# Mutating a minibinder against an anti-sigma factor antagonist

An isoleucine juts from a surface helix of the target, an anti-sigma factor antagonist from Streptosporangiaceae. Nonpolar side chains lie beside it, and asparagines and an arginine follow along the same helix. Facing this site is a 63-residue minibinder made of two helices joined by a loop.

Target sequence: MLEKTPLRTEVQSTAEGTVRLVLTGDLDYDTAAELFTLAQELFSADLRLLELDLSGLDFVDSSGVAALINVYNTARARNSAMRIIALTPYLRHLFKVTALDQVFELPPA

Starting binder: SETERQIAETIAKIRQTLAQFIEEVAKGPPADDPRGQQLLQRIAELIAELLRLLRQLYEELNQ

The predicted pose of the binder on its target:
Amino acid sequence: MLEKTPLRTEVQSTAEGTVRLVLTGDLDYDTAAELFTLAQELFSADLRLLELDLSGLDFVDSSGVAALINVYNTARARNSAMRIIALTPYLRHLFKVTALDQVFELPPA
Amino acid sequence: SETERQIAETIAKIRQTLAQFIEEVAKGPPADDPRGQQLLQRIAELIAELLRLLRQLYEELNQ
């Protein structure tokens, strides 16, 4: 009797050297490690740009935000990039008030 | 309100700690960067506090 994870990740190859991750559900203490592990695997394969679609996230806690920052840090360590291409109004507001929008280049409102 | 004051203080700490983290990671990544990891840990703690305070404010406004 297995309990399903509340986070679903869809991987889309959009161009050479670019991968898009579409996240739906909850990004929290239970699921943050899954995102980080997946990103580590993608960057190990010479990925130059990771695009994140966060518009399907129902819930994000501090572990989820920390995972996003850690993915960003991993990308910089490999001279690659992470970019958020879509997000909820709630997450956009959180990033703006915390100045994370200066780290994560956010799409136009 | 006291909750709003706590929110503002927490946001300021996040902004300050994030600036230190960005400066630290700009030095390039050694195989082991304990200061960078300590700053990331601190940022995660501050964001957890902010989210708790935002939930508390929502509850206060909806009573």
């Amino acid at each position: 009797m297995l309990e399903k994870t509340p986070l679903r990740t869809e991987v889309q190859s959009t161009a050479e050297g670019t991968v898009r991750l579409v996240l739906t559900g909850d990004l929290d203490y239970d699921t943050a490690a899954e995102l980080f592990t997946l990103a580590q695997e993608l960057f190990s394969a010479d990925l130059r740009l990771l695009e994140l679609d966060l518009s399907g996230l129902d819930f994000v806690d501090s572990s989820g935000v920390a995972a996003l920052i850690n993915v960003y840090n991993t990308a910089r360590a490999r001279n690659s990039a992470m970019r958020i291409i879509a997000l909820t109004p709630y997450l956009r507001h959180l990033f703006k008030v915390t100045a994370l929008d200066q780290v994560f280049e956010l799409p136009p409102a | 309100s006291e909750t709003e004051r706590q929110i503002a203080e927490t946001i300021a700490k996040i902004r300050q700690t994030l600036a230190q983290f960005i400066e630290e990671v700009a030095k390039g990544p050694p195989a082991d960067d304990p200061r960078g990891q300590q700053l990331l840990q601190r940022i995660a703690e501050l964001i957890a506090e902010l989210l708790r305070l935002l939930r508390q404010l929502y509850e206060e406004l909806n009573q």

All structures and binding effects described here are predicted by computation, and none has been measured. Each candidate is compared with the baseline, the best design up to that point. Mutations are always in the binder.

## Candidate 1: P29W + L50S

Pro29, in the binder's loop, rests against target Ala77, while Leu50, in helix 2, grazes target Leu94 and Thr98. Together, the mutations are expected to hurt, and both are dropped.

The model cannot place this binder reliably. Tryptophan may disturb the loop, or serine may weaken helix 2 and its nonpolar face, but the effects cannot be separated.

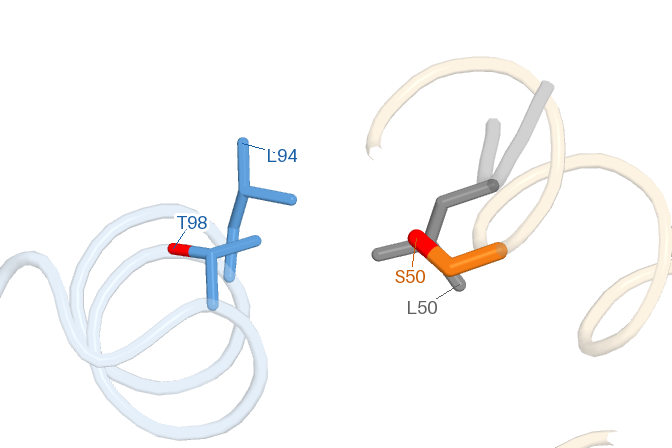
L50S near target Leu94 and Thr98, with the old side chain in gray, the new one in orange and target residues in blue. The close-ups each come from a single predicted structure, whose polar contacts are dashed; the text goes by what most predictions agree on, which may be fewer bonds.

## Candidate 2: A26W

Ala26, near the end of helix 1, makes only glancing contact with target Arg76. Tryptophan leaves predicted binding about the same and is not kept.

The ring lies against target Tyr72, Arg76 and Val103, and the residue hydrogen-bonds to Asn73. A larger contact surface does not necessarily make a better design.

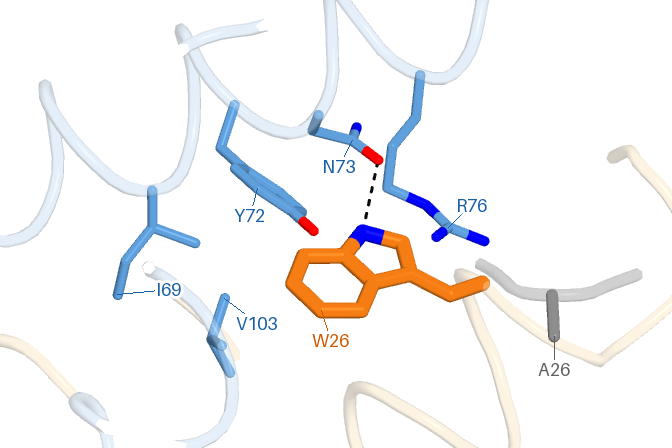
A26W with target Ile69, Tyr72, Asn73, Arg76 and Val103.

## Candidate 3: A44N + I47S

In helix 2, Ala44 lightly touches target Ser62 and Ala66, and Ile47 sits against Ser62 and Val65. The double mutant is less likely to bind, by the model, so the baseline stands.

No dependable bound arrangement emerges. Both mutations put polar groups on a largely nonpolar face, where shedding water is probably costly, though either could be responsible.

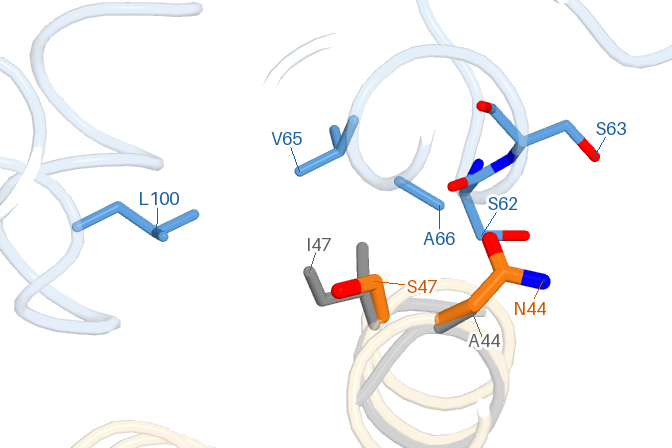
A44N + I47S, laid onto the earlier design's pose, near target Ser62, Val65 and Ala66.

## Candidate 4: L40E

Leu40, in helix 2, presses on target Ile69 and Asn70. Glutamate here is expected to hurt and is discarded.

The binder's position becomes uncertain. A likely reason is that a carboxylate makes a poor cover for the target's Ile69, since burying a charge without a partner costs energy.

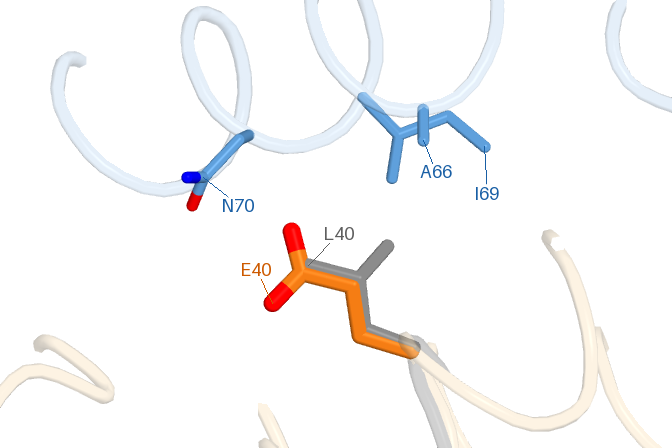
L40E, laid onto the earlier design's pose, beside target Ala66, Ile69 and Asn70.

## Candidate 5: L18V

Leu18, in helix 1, contacts target Ala99, Leu100 and Val103. With valine, the design is far more likely to bind, by the model, and L18V enters the baseline.

Val18 retains only the Ala99 contact, while binder Ile22 now reaches target Gln102. Leucine's forked tip may fit awkwardly here, so that replacing it lets the helix settle against the target.

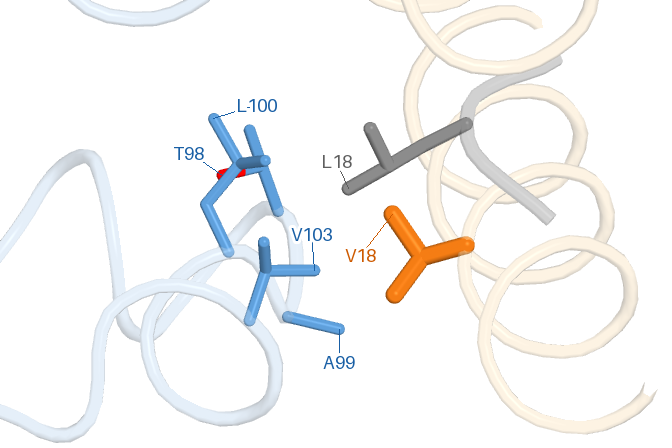
L18V with target Thr98, Ala99, Leu100 and Val103.

## Candidate 6: L40I

In the new baseline, binder Leu40 lies against target Ile69, Tyr72 and Asn73. Exchanging it for its isomer is expected to help greatly, and L40I is carried forward.

Ile40 covers target Ala66, Ile69 and Asn70. Binder Phe21 also gains contact with target Asn73, and binder Gln37 hydrogen-bonds to target Asn70. Because the two side chains are equal in size, shape is the probable cause: branching nearer the backbone seems to suit this stretch of the target helix.

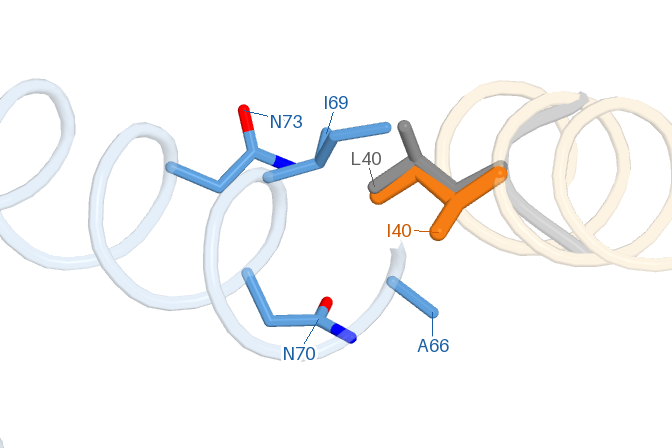
L40I, with the old binder laid onto the new pose, beside target Ala66, Ile69, Asn70 and Asn73.

## Candidate 7: Q37T

Gln37, early in helix 2, supplies that hydrogen bond to target Asn70. The threonine variant is about as likely to bind, by the model, and glutamine stays.

Thr37 has no lasting contact with the target. The bond is apparently worth little, as is common where water can satisfy both partners.

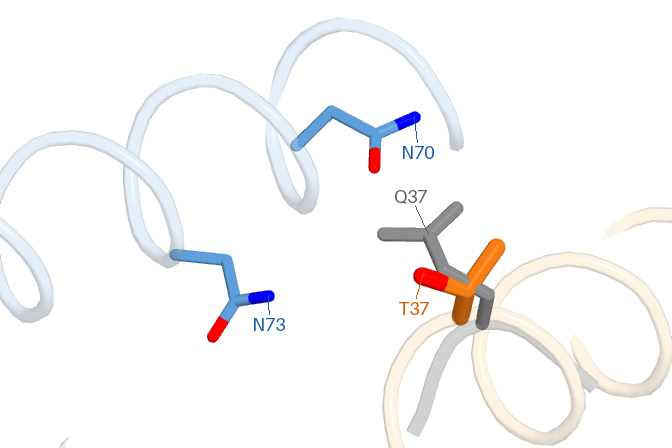
Q37T near target Asn70 and Asn73.

## Candidate 8: R15P + L50V

Arg15, in helix 1, hydrogen-bonds to the backbone of target Lys96 and Val97 and leans on Thr98 and Ala99. Binder Leu50 skims target Leu94 and Thr98. This pair is expected to hurt severely and is rejected.

Pro15 touches only Ala99, and Val50 has no stable target partner. Binder Ile11, Val18 and Val25 lose interactions with target Val97, Ala99 and Arg76, respectively, although binder Ala44 gains contact with target Ser62. Proline lacks the amide hydrogen a helix needs, so the losses along helix 1 suggest distortion. L50V may also contribute.

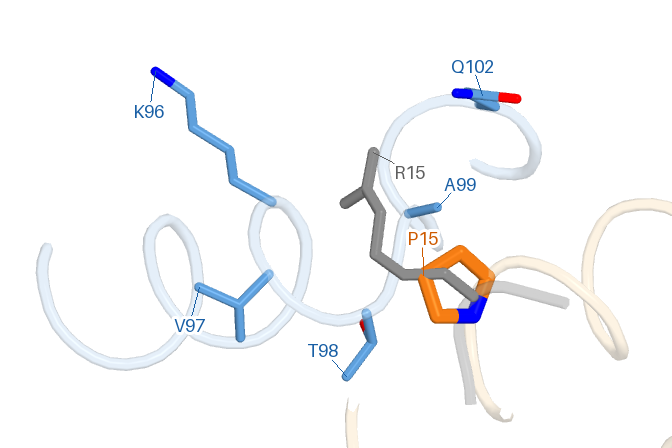
R15P with target Lys96, Val97, Thr98, Ala99 and Gln102.

## Candidate 9: A44T

Binder Ala44 just reaches target Ser62 and Ala66. Threonine is expected neither to help nor to hurt, leaving the baseline as it is.

Thr44 meets both residues more fully, but binder Ile40 loses target Ala66 and binder Ile11 loses target Val97. The gains and losses may cancel.

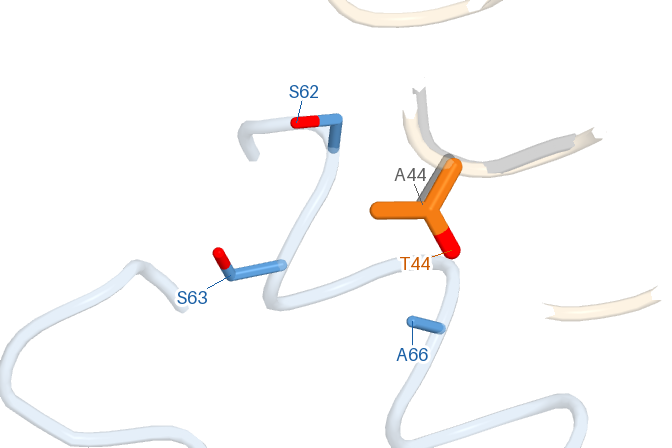
A44T beside target Ser62, Ser63 and Ala66.

## Candidate 10: G28E + I40M

Gly28, in the binder's loop, brushes target Arg76, and binder Ile40 contacts target Ala66, Ile69 and Asn70. By the model, this candidate is less likely to bind, and neither mutation is retained.

Glu28 forms no persistent contact, despite the nearby positive charge. Met40 keeps Ile69 and Asn70 but loses Ala66, and binder Gln37's bond to Asn70 disappears. That fits a preference for isoleucine's shape, though losing a flexible loop glycine could matter too.

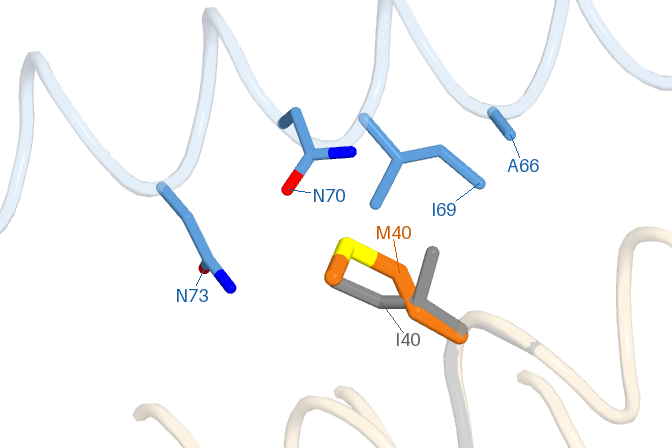
I40M with target Ala66, Ile69, Asn70 and Asn73.

## Candidate 11: V25T + G36V

Val25, late in helix 1, rests on target Arg76 and makes a backbone hydrogen bond to it. Gly36, in helix 2, has no regular target contact. The combination is expected to help, and both mutations join the baseline.

Thr25 still lies against Arg76, and Val36 only grazes target Asn73. The binder's loop gains backbone hydrogen bonds, from Pro29 to target Arg76 and from Ala31 to target Asn73, while binder Phe21 leaves Asn73. The benefit may come from a better-seated loop, but neither mutation can be credited alone.

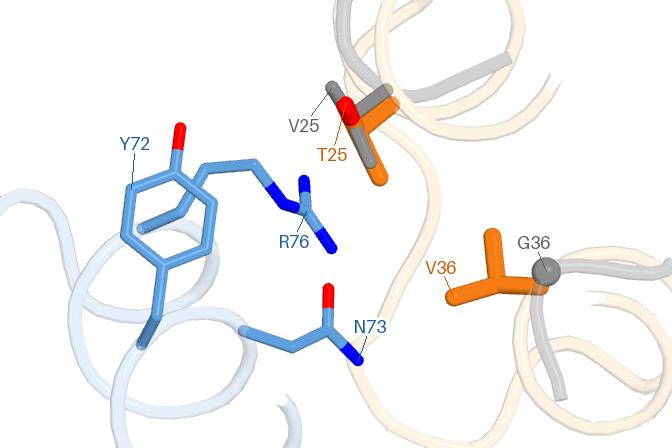
V25T + G36V near target Tyr72, Asn73 and Arg76.

## Candidate 12: P29A

Binder Pro29 now nestles against target Arg76, in addition to its backbone hydrogen bond. Alanine makes little difference to predicted binding, so proline remains.

Ala29 gives up the packing but preserves the bond. This suggests that the backbone's position matters more here than the proline ring.

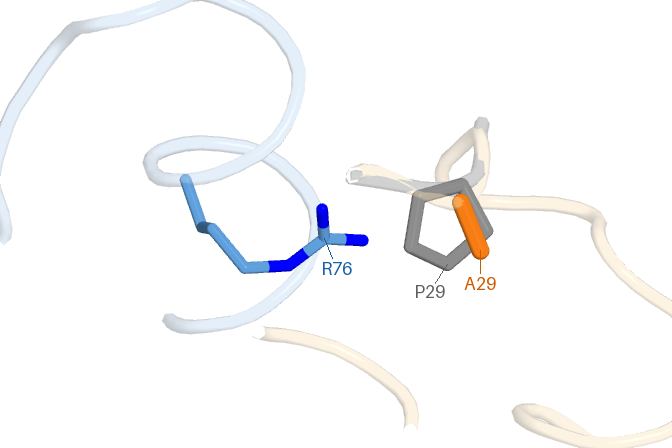
P29A beside target Arg76.

## Candidate 13: T25I + I47L

Binder Thr25 contacts target Arg76, and binder Ile47 contacts target Ser62 and Val65. The model finds this candidate about as likely to bind as the baseline, which is retained.

Both new side chains keep the same partners, although binder Phe21 loses target Tyr72. Unlike position 40, position 47 appears to accept either isomer, at least in this pairing.

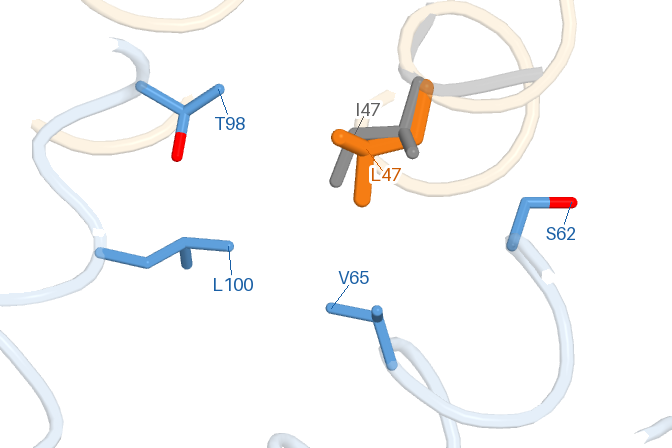
I47L with target Ser62, Val65, Thr98 and Leu100.

## Candidate 14: R15T

Binder Arg15 still bonds to the backbone of target Lys96 and Val97 and lies across Thr98 and Ala99. Shortening it to threonine has no clear effect on predicted binding, and the mutation is set aside.

Thr15 contacts only Ala99. Arginine's hydrogen bonds therefore seem dispensable, which points to helix distortion or L50V as the trouble in candidate 8.

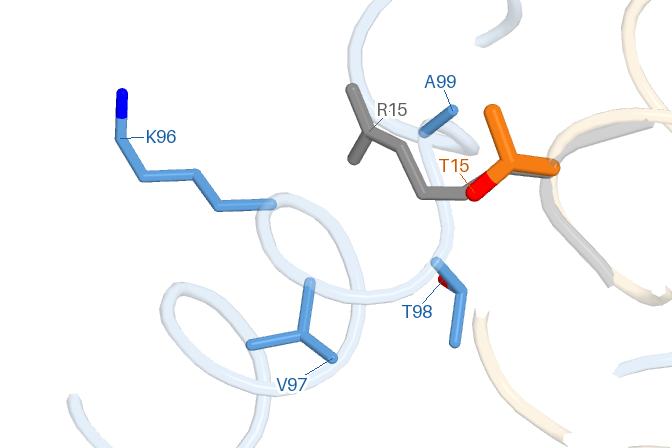
R15T near target Lys96, Val97, Thr98 and Ala99.

## Candidate 15: R15K

Lysine preserves the charge of binder Arg15 but removes the guanidinium group, the likely donor to the backbone of target Lys96 and Val97. The mutation is expected to be neutral, and arginine stays.

Lys15 also touches just Ala99. Since lysine and threonine fare alike, positive charge probably adds little here.

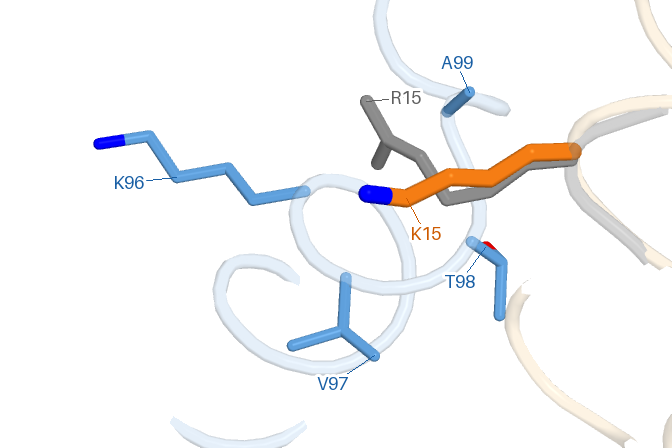
R15K near target Lys96, Val97, Thr98 and Ala99.

## Candidate 16: V18M

In the current baseline, binder Val18 meets target Ala99 and Leu100. Methionine leaves the design about equally likely to bind, by the model, and is not adopted.

Met18 extends to target Val103 as well, while binder Ile43 loses target Ile69. Small size alone thus cannot explain valine's advantage over leucine. A flexible, unbranched chain may adapt where leucine cannot, though the surrounding design has also changed since that comparison.

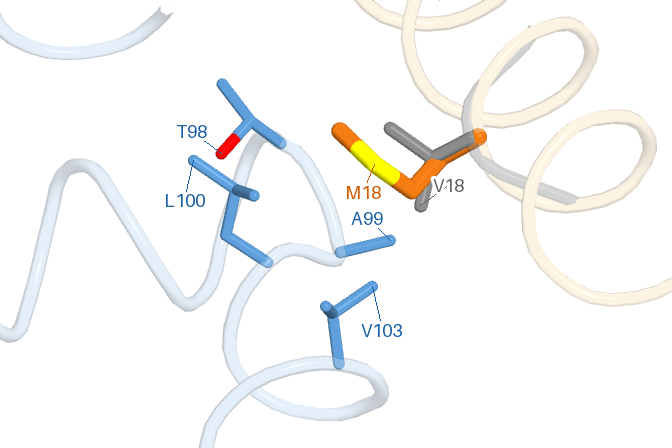
V18M with target Thr98, Ala99, Leu100 and Val103.

## Candidate 17: A44G

The methyl group of binder Ala44 lies at the fringe of target Ser62 and Ala66. Removing it is expected to change little, and the baseline keeps alanine.

Gly44 brushes only Ser62, and binder Ile40 picks up target Asn73. The methyl seems to contribute little to the interface.

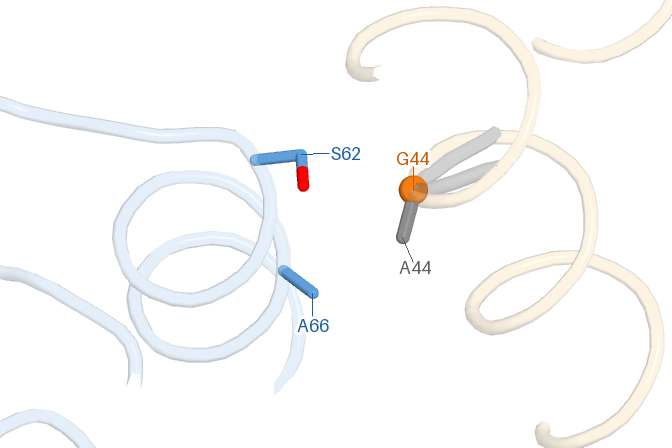
A44G beside target Ser62 and Ala66.

## Candidate 18: A48T

Ala48, in helix 2, has a faint contact with target Ser62. By the model, threonine makes binding neither more nor less likely, so it is not carried forward.

Thr48 hydrogen-bonds to Ser62. At the edge of the site, that bond probably just replaces one to water.

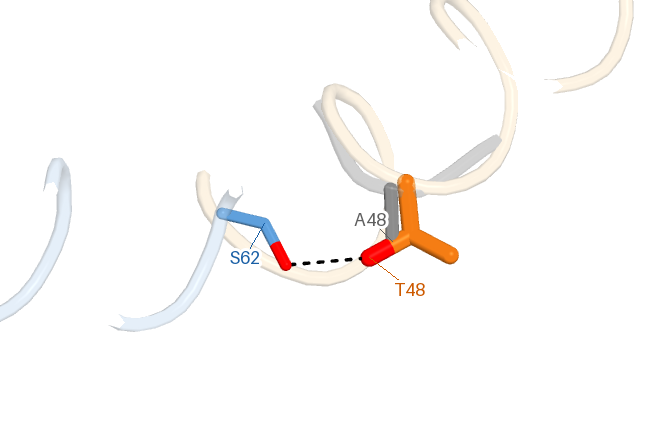
A48T beside target Ser62.

## L18V + V25T + G36V + L40I

The best design overall is candidate 11, which carries these four mutations. By the model, it is far more likely to bind than the starting binder, and its interface is predicted with confidence.

Final binder: SETERQIAETIAKIRQTVAQFIEETAKGPPADDPRVQQLIQRIAELIAELLRLLRQLYEELNQ

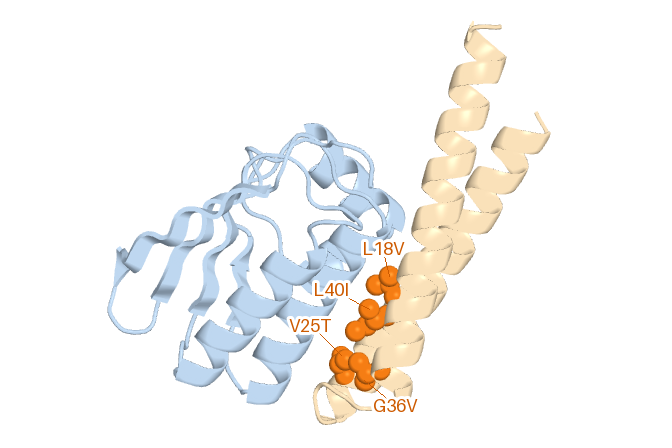
The whole final complex, with the target in pale blue, the binder in pale orange and the side chains that differ from the start as orange spheres.

## What the target wants from a binder

The predictions favor a nonpolar core with well-matched shapes. The largest gains come from β-branched side chains: valine at binder position 18, against target Ala99 and Leu100, and isoleucine at 40, against target Ala66, Ile69 and Asn70. Methionine is tolerated at 18, and isoleucine or leucine serves at 47, over target Ser62 and Val65. Binder Ile14, Phe21, Ile22, Ile43 and Leu51 complete the modelled core, though no candidate tests them.

At the rim, the predictions favor binder Thr25 together with Val36, and a loop whose backbone can bond to target Asn73 and Arg76. Side-chain hydrogen bonds from binder positions 15, 26, 37 and 48 make little difference, and position 44 accepts glycine, alanine or threonine.

The choices to avoid are leucine at binder position 18 or 40 and glutamate at 40. Proline within helix 1, serine in place of helix 2's large nonpolar residues, and methionine at 40 also look unfavorable, although each appears only alongside another mutation.